# Side-chain replacements in a minibinder against a GIY-YIG domain-containing protein

The surface covered by the binder comprised a short helix, the loop following it and a few residues from further along the chain. It belonged to a GIY-YIG domain-containing protein from the Terrabacteria group. All structures and binding effects described here were computed rather than measured, and may be mistaken.

Target sequence: MTNITWAGVVTVTDDRYAMLACLAGQWLVEPQPEPIPIGEESGYEDKAIYIAVNRNGNACYCGKTAPTRVLNRGAAATRLSQHVNESESKRDEWVEYWVIPLHDATPGHVVSALEKTVAARLGIPLVHRTRMPRQRT

Starting minibinder, 65 residues: MKKLSKKERLKIYKKKRAEIFHRASLAVQKKADEEGLNDEEFEREAVKAFKEARKEVKEEWKKLQ

Structure prediction before any mutation:
């Protein structure tokens, strides 16, 4: 049984993606500024934040990758395949995904914090939310 | 002009593209830290930086044609 957090009310535009990607700061690598159809490869990233969208481009889910055992294959595409294979509703509703690829050296706690921040900016509730690190100057 | 293969041009392009976006993202973060940008200001700067980065990436690709 999976937790499906589905709202589909915030649209991911090119401008919205740019803002979300910049939250990655120094950890951002080659961004893919267009959404990818589910079922297609995302590149070769090992660490990323991904955003599943429905037919209207509205954000339905935000997640993070885990390391893949398959070299030269994108971890985001792997996670999206797992989601749609285990959930008929995700398979029916999700059509594309956006990827914010992260440098392989990105610490795990940074990836988790980015996931939560991105989900919050998209209005997607996370059942496993933890506190964000506060920016300081 | 010249005669790099399409594969070689694509490799150079991808490296320059990654450098351009990395620099853009870093610059937005640095400005946010130095000036104390709120969320709206951060978003505005991020959109601006990405638009400028995309233009720069297009010019790098043109140079490789």
């Amino acid at each position: 049984m999976t937790n499906i957090t589905w709202a589909g009310v915030v649209t991911v535009t090119d401008d919205r993606y740019a803002m979300l990607a910049c939250l990655a700061g120094q950890w951002l690598v080659e961004p893919q500024p267009e959404p990818i159809p589910i079922g297609e490869e995302s590149g070769y990233e090992d660490k990323a934040i991904y955003i599943a969208v429905n037919r209207n481009g509205n954000a339905c889910y935000c997640g993070k990758t885990a390391p893949t055992r398959v070299l030269n294959r994108g971890a985001a595409a792997t996670r999206l395949s797992q989601h749609v294979n285990e959930s008929e509703s995700k398979r029916d509703e999700w059509v594309e995904y956006w990827v914010i690829p992260l440098h392989d050296a990105t610490p795990g706690h940074v990836v988790s914090a980015l996931e939560k921040t991105v989900a919050a900016r998209l209005g997607i509730p996370l059942v496993h939310r933890t506190r964000m690190p506060r920016q300081r100057t | 002009m010249k005669k790099l293969s399409k594969k070689e041009r694509l490799k150079i392009y991808k490296k320059k593209r990654a450098e351009i976006f990395h620099r853009a993202s870093l610059a937005v973060q640095k400005k946010a830290d130095e000036e104390g940008l709120n969320d709206e200001e951060f978003e505005r700067e991020a959109v601006k930086a990405f638009k400028e980065a995309r233009k720069e990436v297009k010019e790098e690709w043109k140079k490789l044609q």

The target helix ran through D15, R16, A18, M19, C22 and L23, and the loop from G25 to P33, with H103 and R121 nearby. The starting binder could not be placed on the target with confidence. Each variant was compared with the parent sequence, meaning the best design up to that point. Replacements always refer to the binder.

## 1. H22->M, D33->I, D39->E and F50->I

This variant scored far above the starting design and became the parent sequence. On the binder's first helix, M22 lay against target Q26, while I33 found no lasting partner. On the second, E39 grazed target M19 and R121, and I50 rested on a nonpolar patch formed by A18, C22 and P31. That patch plausibly suited a compact hydrophobic side chain, but no single replacement could be credited.

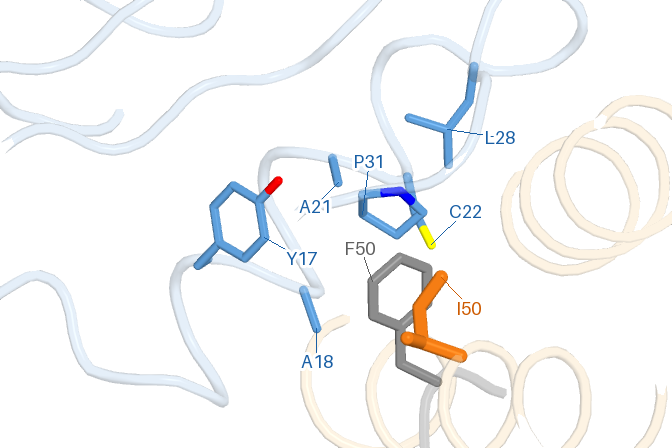
F50->I near target A18, C22 and P31, with the old side chain gray, the new one orange and target residues blue. Here and below, any dashes link polar atoms that lie close in one sampled model; only those that persist from model to model count as bonds in the text.

## 2. F42->Y

Predicted affinity decreased sharply with F42->Y. On the second helix, F42 had packed against target M19, C22 and L23. Tyrosine hydrogen-bonded to the backbone of C22 and L23 but no longer packed against C22. The new bonds probably failed to repay the cost of burying a hydroxyl and disturbing the ring's fit.

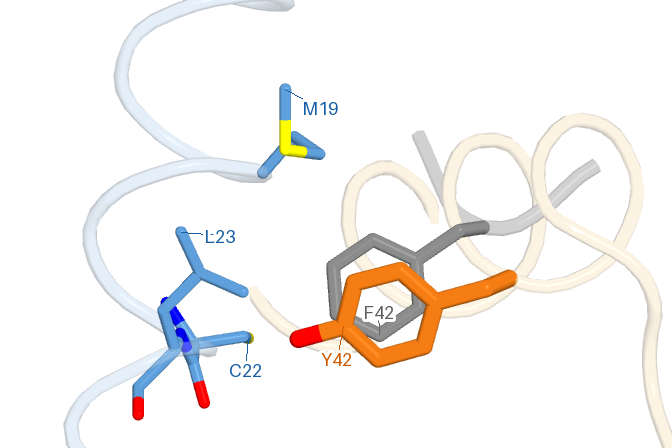
F42->Y beside target M19, C22 and L23.

## 3. A18->E, L26->F, F42->H and I50->W

Together these replacements greatly underperformed the parent in silico, and no reliable complex emerged. Binder A18 and L26 had only skimmed the target loop, whereas F42 and I50 had packed against the helix around target C22. A more polar histidine or a bulky tryptophan may have disrupted that packing, although neither was tested alone.

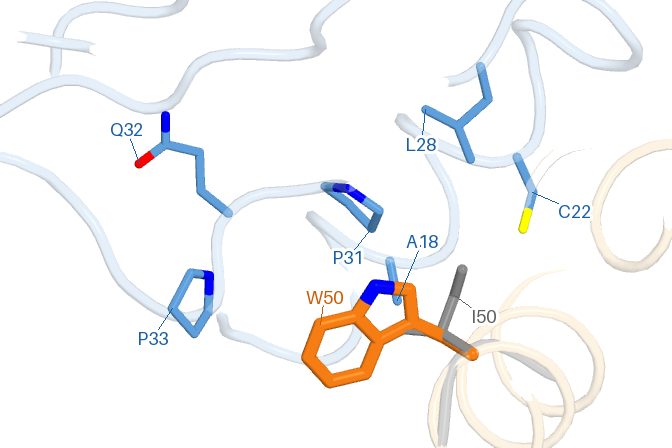
I50->W overlaid on the parent's pose, near target A18, C22, L28 and P31.

## 4. E43->D

The E43->D variant was predicted to bind much more weakly. Despite lying near the like charge of target D15, E43 on the second helix had formed a salt bridge with R16 and hydrogen-bonded to its backbone. Aspartate, shorter by a methylene, paired with R121 instead. Binder K51 gained a salt bridge to target D15, but F21 lost target E30, F42 lost M19 and R54 lost the backbone of Q32. Glutamate's reach apparently helped hold the whole binder in position.

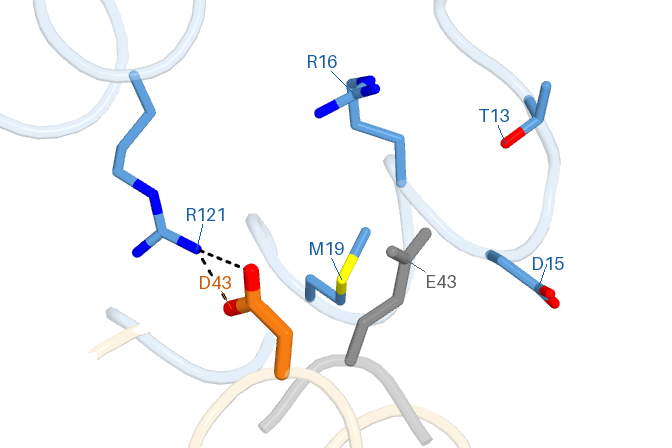
E43->D among target D15, R16, M19 and R121.

## 5. F21->V

F21->V was expected to reduce affinity severely. The phenylalanine had extended from the first helix across target V29, E30 and P31, and with valine the binder's placement became uncertain. A small branched side chain presumably could not cover this stretch of loop as the broad ring had.

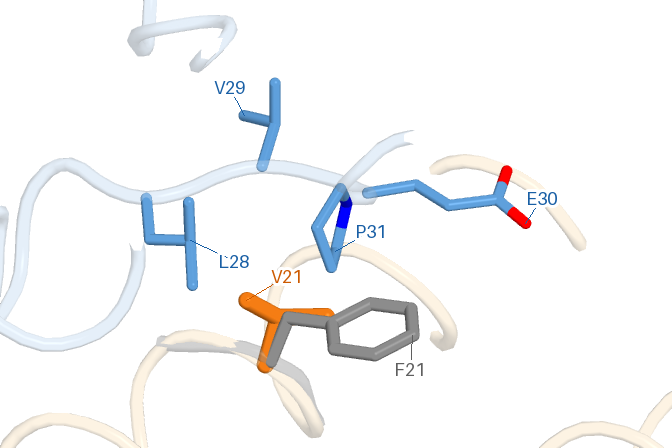
F21->V superimposed on the parent's pose, with target L28, V29, E30 and P31.

## 6. S25->Q

With S25->Q, the design scored far below the parent. On the first helix, S25 had nestled against target C22, G25 and L28, hydrogen-bonding to the backbone of G25. Glutamine yielded no dependable binding mode, suggesting that the junction of target helix and loop left little room for a longer side chain.

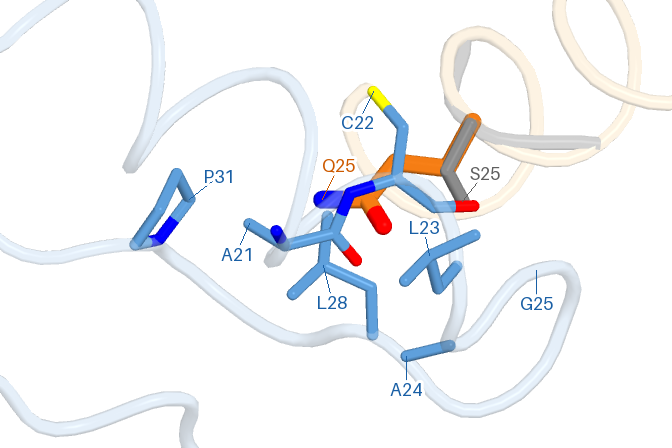
S25->Q laid onto the parent's pose, near target C22, G25 and L28.

## 7. A18->R

Predicted affinity increased with A18->R, and this variant became the parent sequence. From the first helix, alanine had scarcely reached target L28 and V29, whereas arginine packed against V29. Its long aliphatic stem probably supplied contact surface that a methyl group could not.

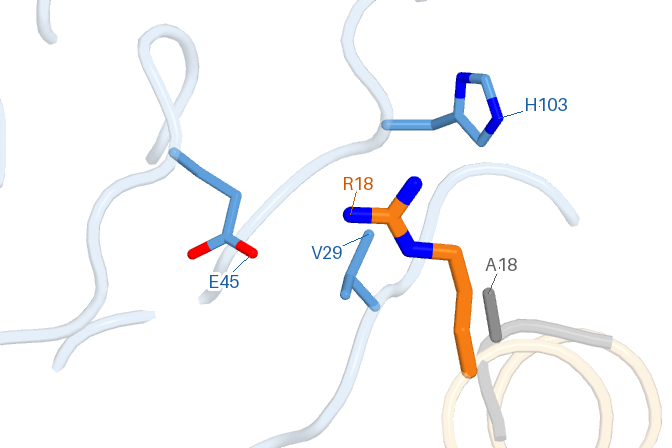
A18->R with target V29, E45 and H103.

## 8. E39->Q

The variant carrying E39->Q was predicted to bind far more weakly. E39 had rested against target R121, but glutamine kept no persistent contact, and binder R54 lost its hydrogen bond to the backbone of target Q32. Because the two side chains were similar in size, lost attraction to the arginine was a plausible cause, although the parent showed no salt bridge there.

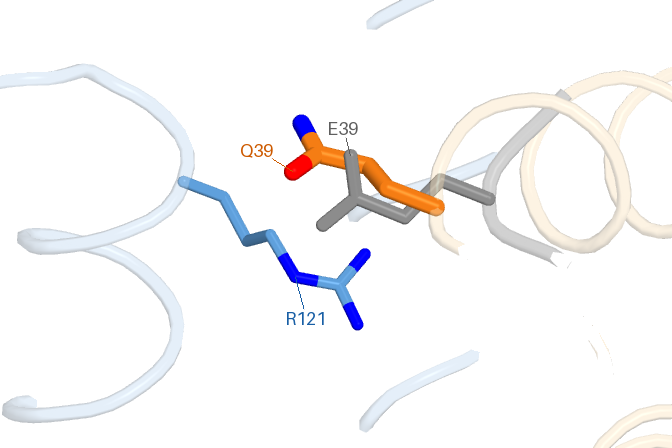
E39->Q beside target R121.

## 9. A46->M

A46->M underperformed the parent by a wide margin in silico. Alanine on the second helix had sat directly against target M19 and C22, and methionine left the complex poorly defined. The helices probably approached too closely here to admit a longer side chain, even a hydrophobic one.

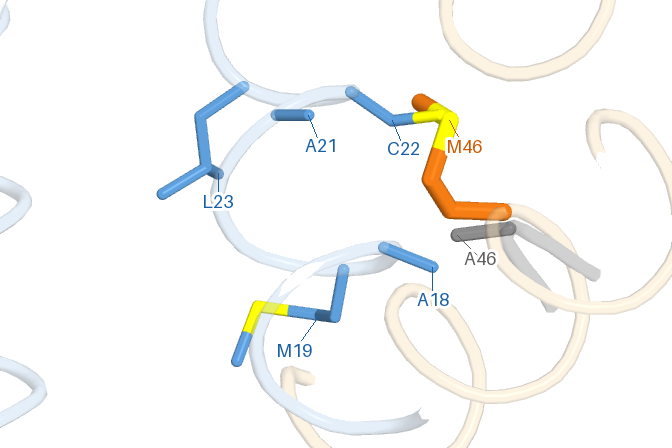
A46->M overlaid on the parent's pose, near target A18, M19, C22 and L23.

## 10. V28->N

A large decrease in predicted affinity followed V28->N. Valine on the first helix had packed against target C22, which asparagine only brushed, and neighboring binder Q29 lost its hydrogen bond to the C22 backbone. A polar amide seemed a poor match for the largely nonpolar cysteine.

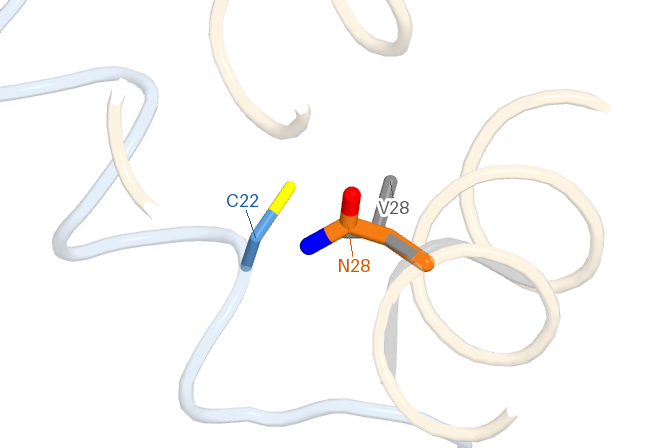
V28->N beside target C22.

## 11. F21->H, L26->V, E39->K and A46->L

This combination scored far below the parent and had no well-defined position on the target. It altered the ring lying on target E30 and P31, shortened the side chain touching Q26, put a positive charge where glutamate had met R121, and added bulk against M19 and C22. Any of these could have contributed.

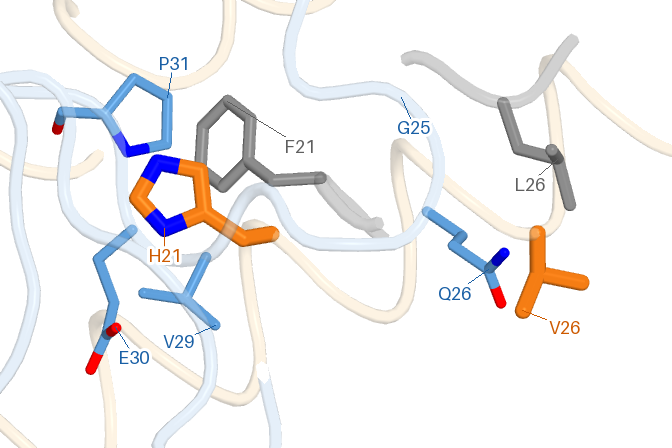
F21->H and L26->V along target G25, Q26, V29, E30 and P31.

## 12. L26->M

Predicted affinity was essentially unchanged by L26->M, and the parent was retained. Leucine on the first helix had packed against target Q26, and methionine touched G25 as well. The position appeared to accept either hydrophobic side chain, with no benefit from the added contact.

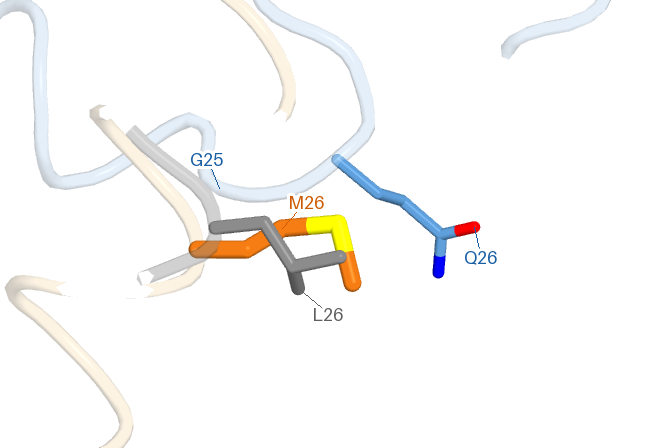
L26->M beside target G25 and Q26.

## 13. R17->S

R17->S was expected to enhance affinity, and it was carried into the parent sequence. Arginine on the first helix had packed against target E30 and formed a salt bridge with it. Serine hydrogen-bonded to E30 instead, and binder Y13 gained a hydrogen bond to the same glutamate. The smaller residue may have made room for the tyrosine, with the hydroxyls serving better than a flexible charged side chain.

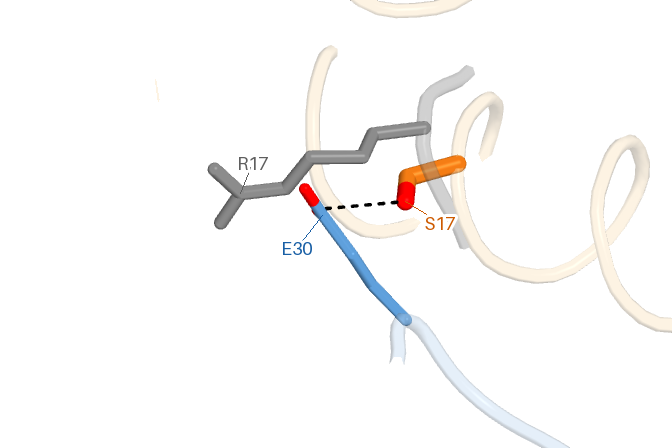
R17->S beside target E30.

## 14. A46->Y

The A46->Y variant greatly underperformed its parent in silico. With a large ring in place of the methyl group facing target M19 and C22, the binder could not be docked convincingly. As with methionine, crowding between the helices was the likely cause.

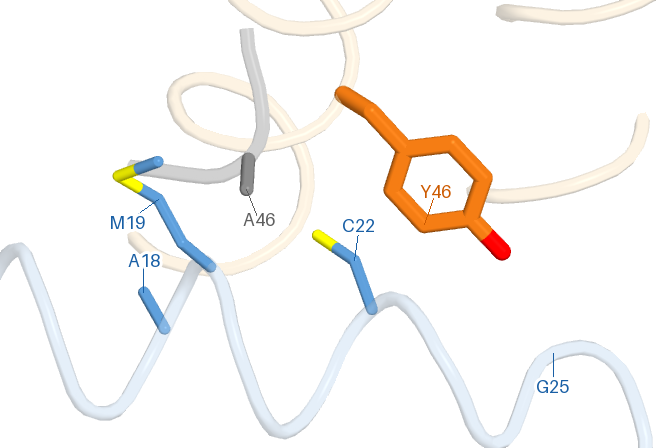
A46->Y near target A18, M19, C22 and G25.

## 15. E43->D

In the updated parent, E43->D was again predicted to bind much more weakly. Aspartate once more exchanged target R16 for R121. Binder E39 also formed a salt bridge with R121, and V47 reached target M19, but V28 lost C22, F42 lost M19 and R54 lost the Q32 backbone. Ion pairs with R121 apparently could not compensate for these losses.

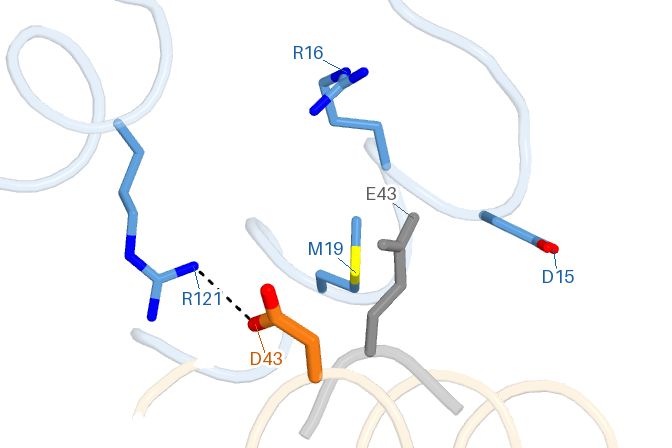
E43->D with target D15, R16, M19 and R121.

## 16. M22->P, S25->L, E39->L and E43->D

These replacements were expected to reduce affinity greatly, and no trustworthy complex was obtained. Proline could have distorted the first helix where M22 had met target Q26, and leucine removed the S25 hydroxyl from beside the backbone of C22 and G25. The variant also lost the charge near target R121 and shortened the partner of R16. The individual effects could not be separated.

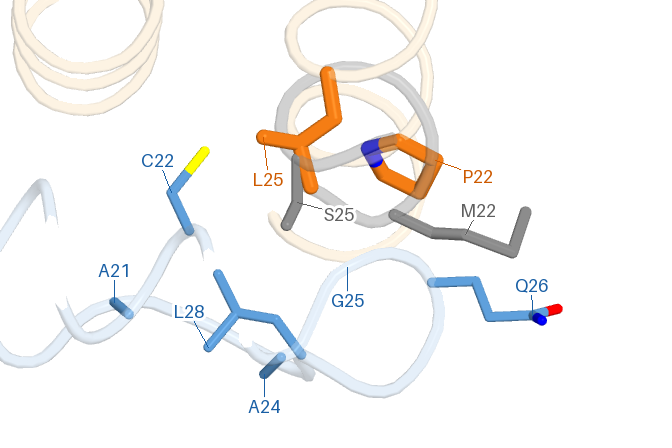
S25->L and M22->P near target C22, G25, Q26 and L28.

## 17. S17->R, F21->V, M22->Y and V57->H

The resulting design scored far below the parent, and its binding mode was unresolved. S17->R reversed an earlier gain at target E30, and F21->V had already lowered predicted affinity alone. The effects of a tyrosine facing target Q26, and of a histidine where V57 had grazed E30, therefore remained unknown.

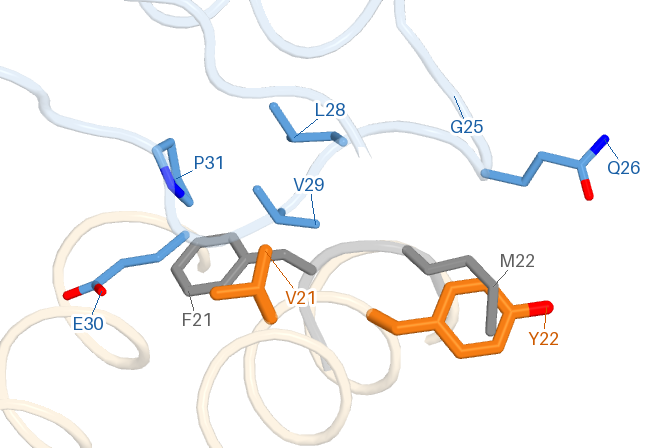
F21->V and M22->Y along target Q26, L28, E30 and P31.

## The resulting design and the target's preferences

Variant 13 was the best overall, scoring far above the start with a confidently predicted interface. It carried R17->S, A18->R, H22->M, D33->I, D39->E and F50->I.

Final sequence: MKKLSKKERLKIYKKKSREIFMRASLAVQKKAIEEGLNEEEFEREAVKAIKEARKEVKEEWKKLQ

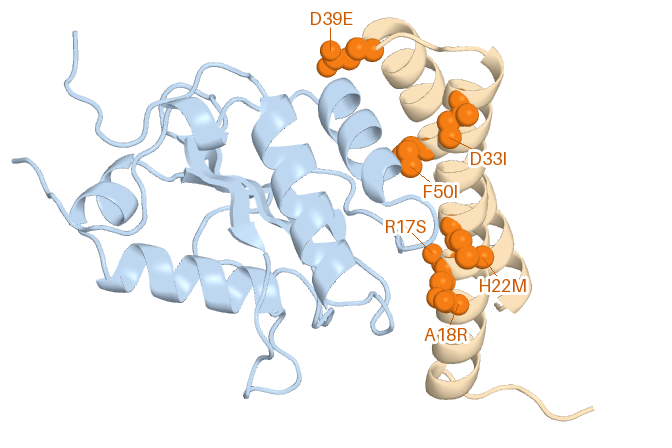
The final complex, with the target pale blue, the binder pale orange and side chains differing from the start as orange spheres.

The predictions favored close nonpolar packing around target M19 and C22, supplied by binder V28, F42, A46 and I50. Position 46 did best as a small alanine and position 42 as an unmodified phenyl ring. At the start of the target loop, small, polar S25 bonded to the backbone, as did Q29. Further along, the loop favored a broad ring at binder position 21, hydroxyls at 13 and 17 for target E30, and arginine at 18, which in the final model lay on V29 and hydrogen-bonded to H103. Position 26 accepted leucine or methionine.

Glutamate was preferred at binder position 43, where it reached target R16, and at 39, near R121. The predictions argued against shortening the former or neutralizing the latter, adding bulk at 25 or 46, shrinking 21, and placing polar groups at 28 or 42. New hydrogen bonds and salt bridges brought no predicted gain when they came at the expense of packing on the target helix.